Designing a nanobody against a Sulfurimonadaceae nuclease-domain protein

The target is the Phage-Barnase-EndoU-ColicinE5/D-RelE like nuclease 3 domain-containing protein from Sulfurimonadaceae.

Target sequence: MPKQLICDLMKVALSDSRSQDYITFPLHEKCIRRVHAILNLNLTGYQCYIHCNDIRHVYNRHPLDHHYLCYIPDILKNFNRIEKENTTDRRTGKSQLVYKFYKKYNGNVVKLVKVRVHQDKTINLKTLFTIGDEGQ

Starting nanobody, numbered sequentially along the chain: QVQLVESGGGLVQAGGTLKLSCAASGSTSNIDIMAWYRQAPGKQRELVASIFFDIKPYYADSVKGRFTISKDNAENTLYLRMNSLKPEDTAVYYCKAISLGDDEPIDYWGQGTQVTVSS

Predicted structure:
């Protein structure tokens, strides 16, 4: 279900450059358990948030990889590796927690970058692209 | 399985026009994305144009305004109309199809068709 919702949102984002549509869906229980076990972080009650602007950003920067956006639910559930990083948003000066999920598909490693927005209890799409064999 | 067969390549003088075709056969109802790539000798394969979900096409900057991608869904055939051809367009042109399968995307490639643009 979430896969198709994302694919449908991509069609909206690419057909209407002014669209401000978004979707949310709850994180899978497996994702919450694995992130807690690996990173000692609790994402209970958090939602995955995807906005058309972020889809267009991925499409424009990574036109060869953008179809992997449909697989965000699988990447979140079945990632091979996850990292977190506390960063500072250079525009606002505020701390942000970035999650980097890595999943191997057909010899490519897809890197999904999500930003935690504590106030909204969401993890928001920042970017997605493929990297070579670095996913280990 | 999906098979892709390109045709329409050849030798053309600069400023000329060619139309490439890519006929898809097999399990074509599940193809979600189609694209044209090209590879010049000694260079990496590069995206030329694509159609995602039968939506507005994408074009590489080097071909915008000169090339037009289109798809005939009834015939399962992808086209690339190439106008105002330049010697730097010389390459093998490959058709690609992607099926967004349940667990992973599945890529299909044609064998390619040669385009040679003489000055």
């Amino acid at each position: 279900m979430p896969k198709q919702l994302i694919c449908d949102l991509m069609k909206v984002a690419l057909s209407d450059s002014r669209s401000q549509d978004y979707i949310t869906f709850p994180l899978h229980e497996k994702c919450i358990r694995r992130v807690h076990a690996i990173l000692n972080l609790n994402l209970t009650g958090y939602q995955c948030y995807i906005h058309c602007n972020d889809i267009r950003h991925v499409y424009n920067r990574h036109p060869l990889d953008h179809h992997y956006l449909c697989y965000i639910p699988d990447i979140l559930k079945n990632f091979n590796r996850i990292e977190k990083e506390n960063t500072t948003d250079r525009r606002t000066g505020k701390s942000q927690l970035v999650y980097k999920f890595y999943k191997k598909y057909n010899g490519n490693v897809v890197k999904l970058v999500k930003v935690r927005v504590h106030q909204d209890k969401t993890i928001n799409l920042k970017t997605l692209f493929t990297i070579g064999d670095e996913g280990q | 399985q999906v098979q892709l067969v390109e045709s329409g390549g050849g030798l053309v003088q600069a400023g000329g026009t060619l139309k490439l075709s890519c006929a898809a056969s097999g399990s074509t109802s599940n193809i979600d994305i189609m694209a044209w790539y090209r590879q010049a000798p000694g260079k990496q394969r590069e995206l030329v144009a694509s159609i995602f979900f039968d939506i507005k096409p994408y074009y590489a900057d080097s071909v915008k305004g000169r090339f037009t991608i289109s798809k005939d869904n009834a015939e399962n055939t992808l086209y690339l109309r190439m106008n105002s051809l330049k010697p730097e367009d010389t390459a093998v042109y490959y058709c690609k199809a992607i099926s967004l399968g349940d667990d992973e995307p599945i890529d299909y490639w044609g064998q390619g068709t040669q385009v040679t643009v003489s000055s």

Nothing here is measured; every structure and outcome is a computed prediction.

Mutant 1 carries F52Y, Y58T, G101V and P105V. In CDR2, F52 rests against target L14, Y59 and H66, and Y58 against target Y59 and P63. In CDR3, G101 makes backbone hydrogen bonds to target K3 and Y71, while P105 nestles among target H67, Y68, Y71 and Y105 and bonds through its backbone to target N106. After these changes, predicted affinity is far lower. No reliable pose emerges, perhaps because replacing glycine and proline reshapes CDR3. The starting design remains the current lead.

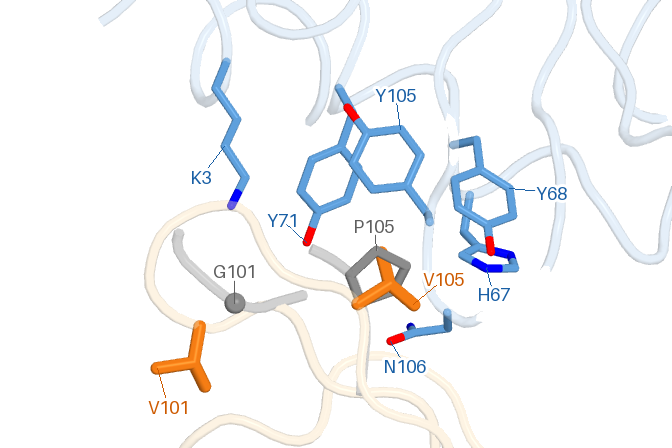
P105V and G101V laid onto the earlier pose near target K3, H67, Y71 and Y105, with old side chains gray, new ones orange and target residues blue. Dashes in these pictures mark polar contacts in a single prediction; a bond that most other predictions lack is treated as absent in the text.

Mutant 2 combines F53L, Y58F, L100T and D103L. F53 contacts target M10 and K11, Y58 contacts target Y59 and P63, and D103 only grazes the target. L100 lies against target H67 and Y71, with a backbone bond to K3. The model shows severely impaired binding and cannot place the nanobody with confidence. Less nonpolar surface at binder positions 53 and 100 may contribute. The lead stands.

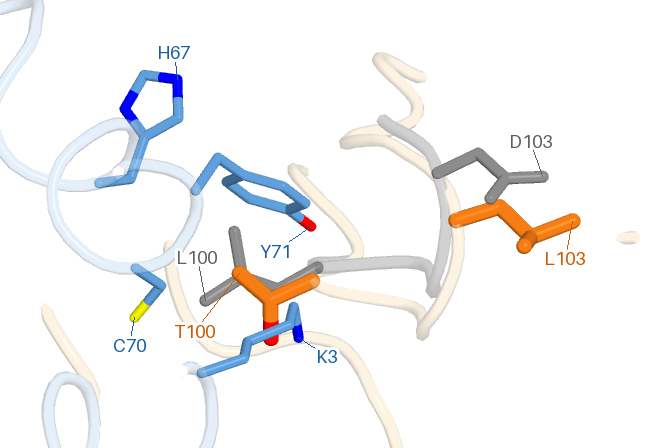
L100T and D103L beside target K3, H67, C70 and Y71.

Mutant 3 has P57R, Y58F, I98D and S99N. P57 brushes target Y59, Y58 sits on target Y59 and P63, I98 touches target H67, and S99 has no steady partner. With these in place, predicted binding is much weaker than for the current lead. F58 only skims target Y59, R57 and N99 make marginal contact, and D98 still meets target H67. F53 gains target L14, but L100 leaves target Y71, and the backbone bonds to target K3 and Y71 pass from G101 to D102. Both loops seem to sit less well, and the changes are dropped.

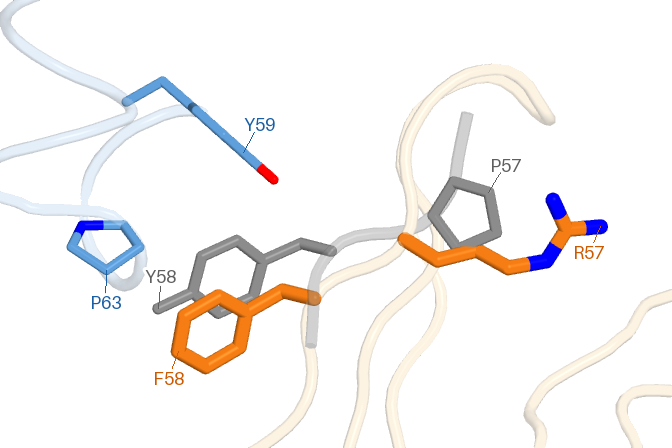
Y58F and P57R beside target Y59 and P63.

Mutant 4 pairs F52L with I55G. F52 meets target L14, Y59 and H66, and I55 covers K11, L14 and S15 on a target helix. Compared with the current lead, the pair is predicted to reduce affinity sharply, leaving no dependable pose. Shrinking both side chains may leave target L14 poorly covered, and glycine could loosen CDR2. Neither is kept.

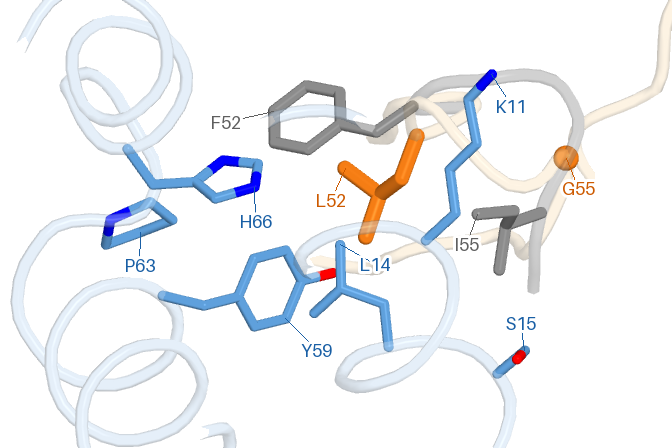
F52L and I55G laid onto the earlier pose near target K11, L14, S15, Y59 and H66.

Mutant 5 puts D103N and P105F on the binder. D103 grazes target Y71, D74 and Y105, while P105 occupies the aromatic cluster of target H67, Y68, Y71 and Y105. Computed binding is far down against the current lead, which stays. The pose is uncertain, but phenylalanine plausibly overfills a space that suits proline's compact ring.

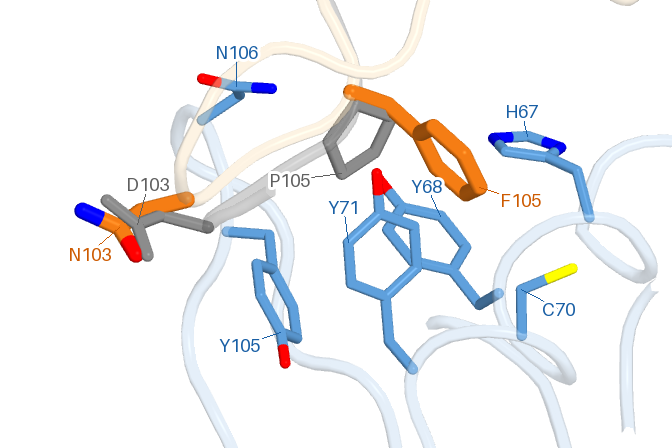
P105F and D103N laid onto the earlier pose near target H67, Y68, Y71 and Y105.

Mutant 6 introduces D103G and E104D. D103 is peripheral, whereas E104 leans on target Y105 and makes a backbone bond to target Y71. After these changes, predicted affinity is much lower, with no trustworthy pose. A more flexible loop or a carboxylate held nearer the backbone could disturb the turn, though the contacts do not settle it. Both are discarded.

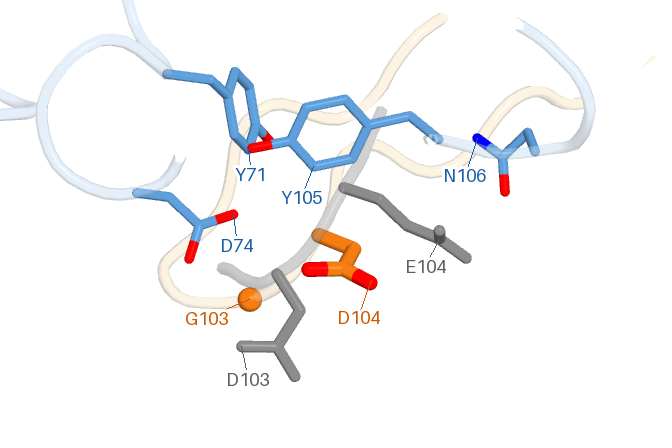
E104D and D103G beside target Y71, D74, Y105 and N106.

Mutant 7 carries F52M and P105V, replacing the ring against target L14, Y59 and H66 and the proline in the target's aromatic cluster. The model gives strongly impaired binding and no settled complex, so the lead holds. Valine is close to proline in size, which hints that backbone restraint matters, although F52M could also be responsible.

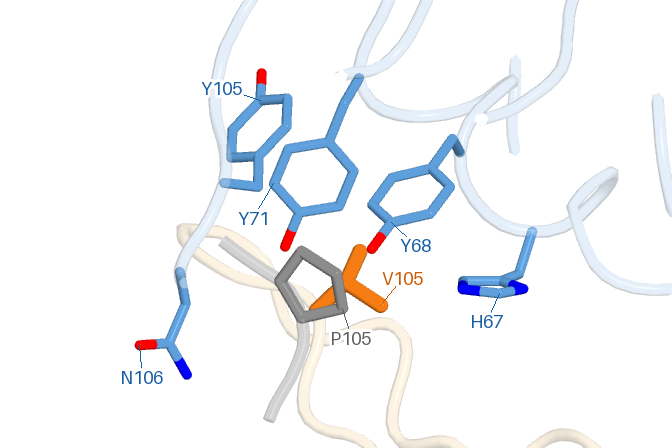
P105V among target H67, Y68, Y71, Y105 and N106.

Mutant 8 combines F52I, Y58M, L100V and D103E. F52 and Y58 share target Y59, L100 lies on target H67 and Y71, and D103 makes only glancing contact. With these in place, modelled binding is far weaker than for the current lead, and the pose is unresolved. Losing the ring at 58 while shortening 100 might weaken both loops' hold. None carries forward.

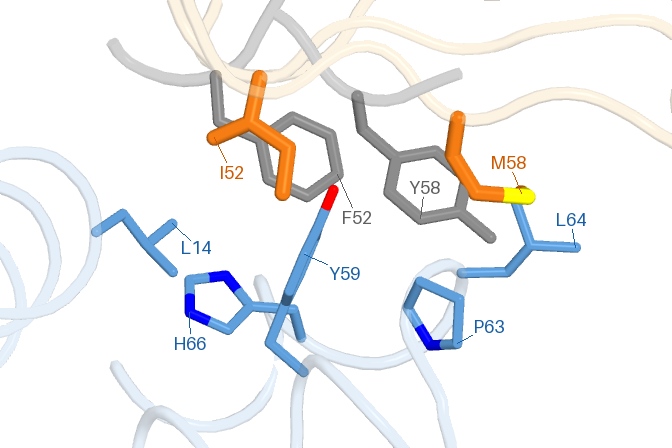
F52I and Y58M beside target L14, Y59, P63 and H66.

Mutant 9 has Y58M and P105W. Y58 rests on target Y59 and P63, and P105 is surrounded by target rings. The pair is predicted to reduce affinity greatly relative to the current lead and is set aside. No credible pose is found. Tryptophan is probably too bulky here, and methionine lacks tyrosine's flat face.

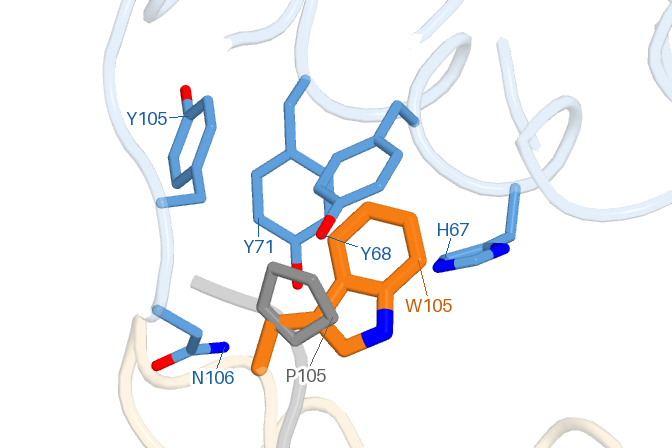
P105W laid onto the earlier pose among target H67, Y68, Y71 and Y105.

Mutant 10 puts I98R and S99V into CDR3, where I98 touches target H67 and S99 has no lasting contact. Predicted binding is far down, without a reliable pose, and the lead is unchanged. Mutant 3 also placed a charge at 98, so an uncharged side chain may suit this spot better.

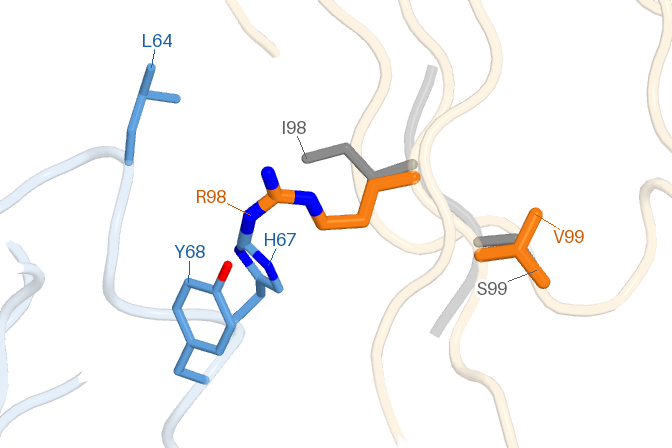
I98R and S99V near target L64, H67 and Y68.

Mutant 11 brings F53H, Y58R, G101L and D103I. F53 contacts target M10 and K11, Y58 contacts target Y59 and P63, G101 bonds to target K3 and Y71, and D103 is marginal. After these changes, predicted affinity is lower, so the lead stays. R58 keeps tyrosine's partners and adds a hydrogen bond to target N60, F52 gains target K11, and I103 remains marginal. H53 loses target M10. L101 gives up its backbone bonds, with L100 now bonding to target Y71 and D102 to target K3. The new contacts apparently do not repay the lost nonpolar contact and rearranged loop.

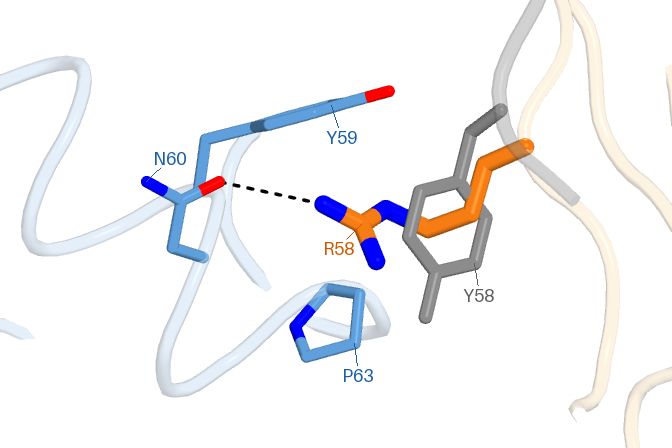
Y58R beside target Y59, N60 and P63.

Mutant 12 carries I33P, L100P, D103P and P105S. I33, in CDR1, touches target H67, as do L100 and P105, while D103 sits at the edge. The model shows heavily impaired binding and no convincing pose. Proline restricts the backbone and lacks an amide hydrogen, so these changes probably distort the loops around target H67. They are not retained.

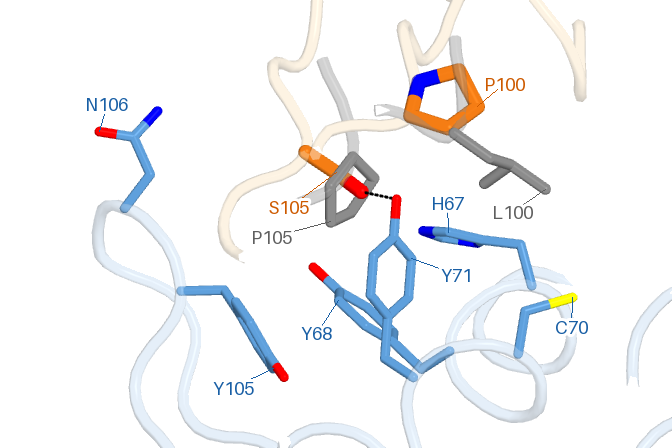
P105S and L100P near target H67, Y68, C70, Y71 and Y105.

Mutant 13 pairs P57Y with P105Y. P57 just reaches target Y59, and P105 fills the aromatic cluster. With both tyrosines in place, predicted binding is much weaker than for the current lead, which remains. The pose is undetermined. As in mutants 5 and 9, a large ring at binder position 105 may not fit.

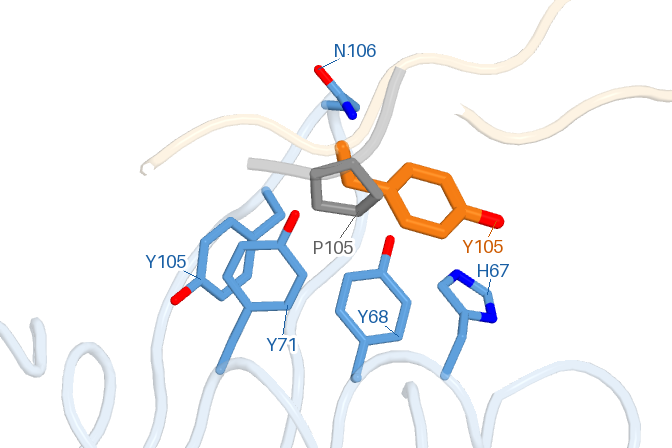
P105Y laid onto the earlier pose among target H67, Y68, Y71 and Y105.

Mutant 14 has L100M, D102M, E104I and P105L. L100, E104 and P105 all engage target Y71, while D102 grazes it and target K3. The set is predicted to reduce affinity drastically, leaves no dependable pose, and is dropped. Extra hydrophobic character evidently does not suffice, perhaps because this loop depends on precise backbone geometry.

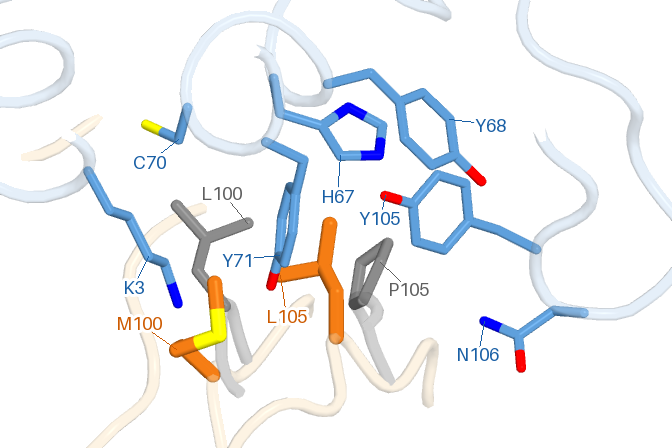
P105L and L100M laid onto the earlier pose near target K3, H67, Y71 and Y105.

Mutant 15 puts I55V and E104G on the binder. I55 covers target K11, L14 and S15, and E104 leans on target Y105 with a backbone bond to Y71. Predicted binding is up against the current lead, and this becomes the new lead. V55 only brushes the helix. G104 keeps the backbone bond but loses target Y105, and L100 gains target C70. Glycine may let CDR3 settle more closely, though neither change is tried alone.

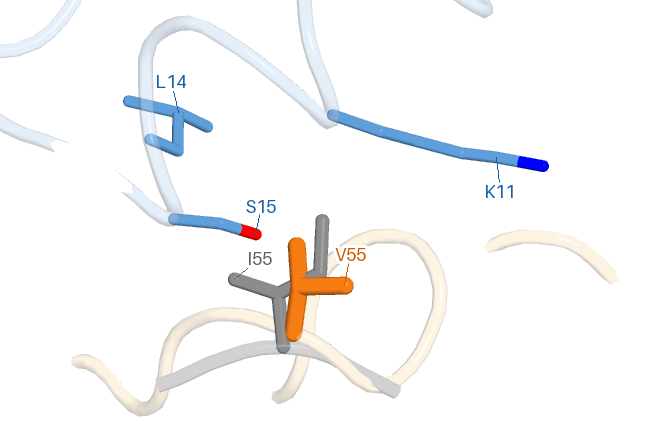
I55V beside target K11, L14 and S15.

Mutant 16 adds F52I, S99V, D103A and D107S to that lead. There, F52 touches target M10, L14, H66 and H67, D103 grazes target Y105, and S99 and D107 have no steady partners. After these changes, predicted affinity is higher, and all are kept. I52 retains only target H66, while F53 gains target M10 and Y58 gains target Y59. The other new residues contribute little or no contact. A smaller residue at 52 may let its neighbors seat better, but the contacts do not clearly explain the gain. F52I and S99V also appear in mutants 8 and 10, so their value may depend on the accompanying changes.

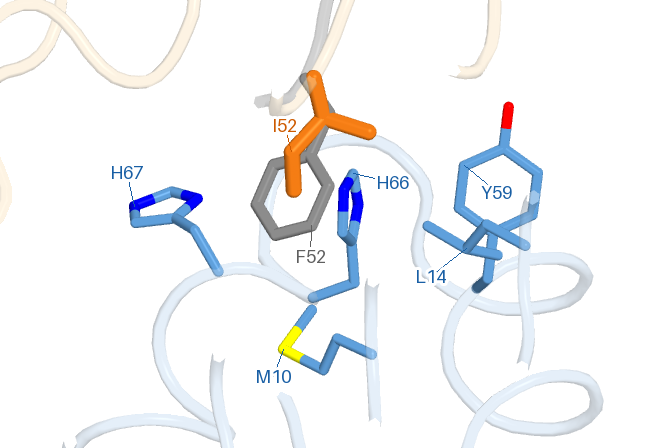
F52I beside target M10, L14, Y59, H66 and H67.

Mutant 16 is the best design overall. It is predicted to bind better than the starting nanobody, with moderate confidence in its interface.

Final sequence: QVQLVESGGGLVQAGGTLKLSCAASGSTSNIDIMAWYRQAPGKQRELVASIIFDVKPYYADSVKGRFTISKDNAENTLYLRMNSLKPEDTAVYYCKAIVLGDAGPISYWGQGTQVTVSS

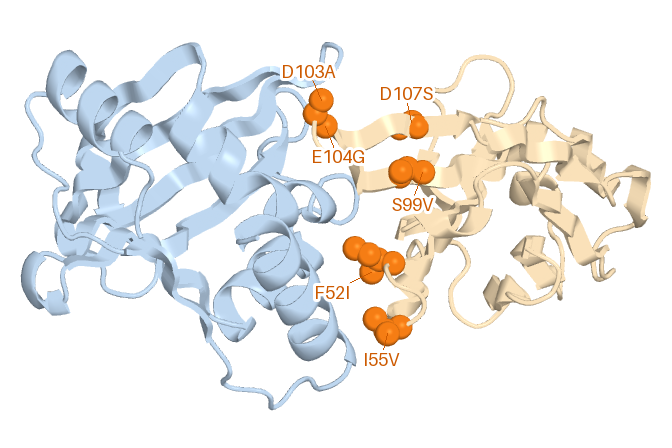
The final complex, with the target pale blue, the binder pale orange and side chains that differ from the start as orange spheres.

The predictions favor a binder that fits closely around target H67 and Y71. In CDR3, that means compact, rigid P105 in the aromatic cluster, nonpolar L100 against target H67, C70 and Y71, and glycines at 101 and 104 whose backbones bond to target Y71. Backbone bonds from L100 to target K3 and from P105 to target N106 complete this patch, with I33 also touching target H67.

In CDR2, they favor aromatic F53 against target C7 and M10 and aromatic Y58 against target Y59 and P63. A smaller hydrophobic residue can serve at 52 beside target H66, with K56 lying along target L14 and Y59. Framework Y37 and L47 cover target L64.

The predictions argue against replacing P105, L100, G101, F53 or Y58, adding charge at 98, or putting new prolines in the loops. Binder positions 52, 55, 99, 103, 104 and 107 allow change in some combinations, mostly toward small, uncharged side chains. Every mutant carries several changes, so these preferences are inferences rather than isolated effects.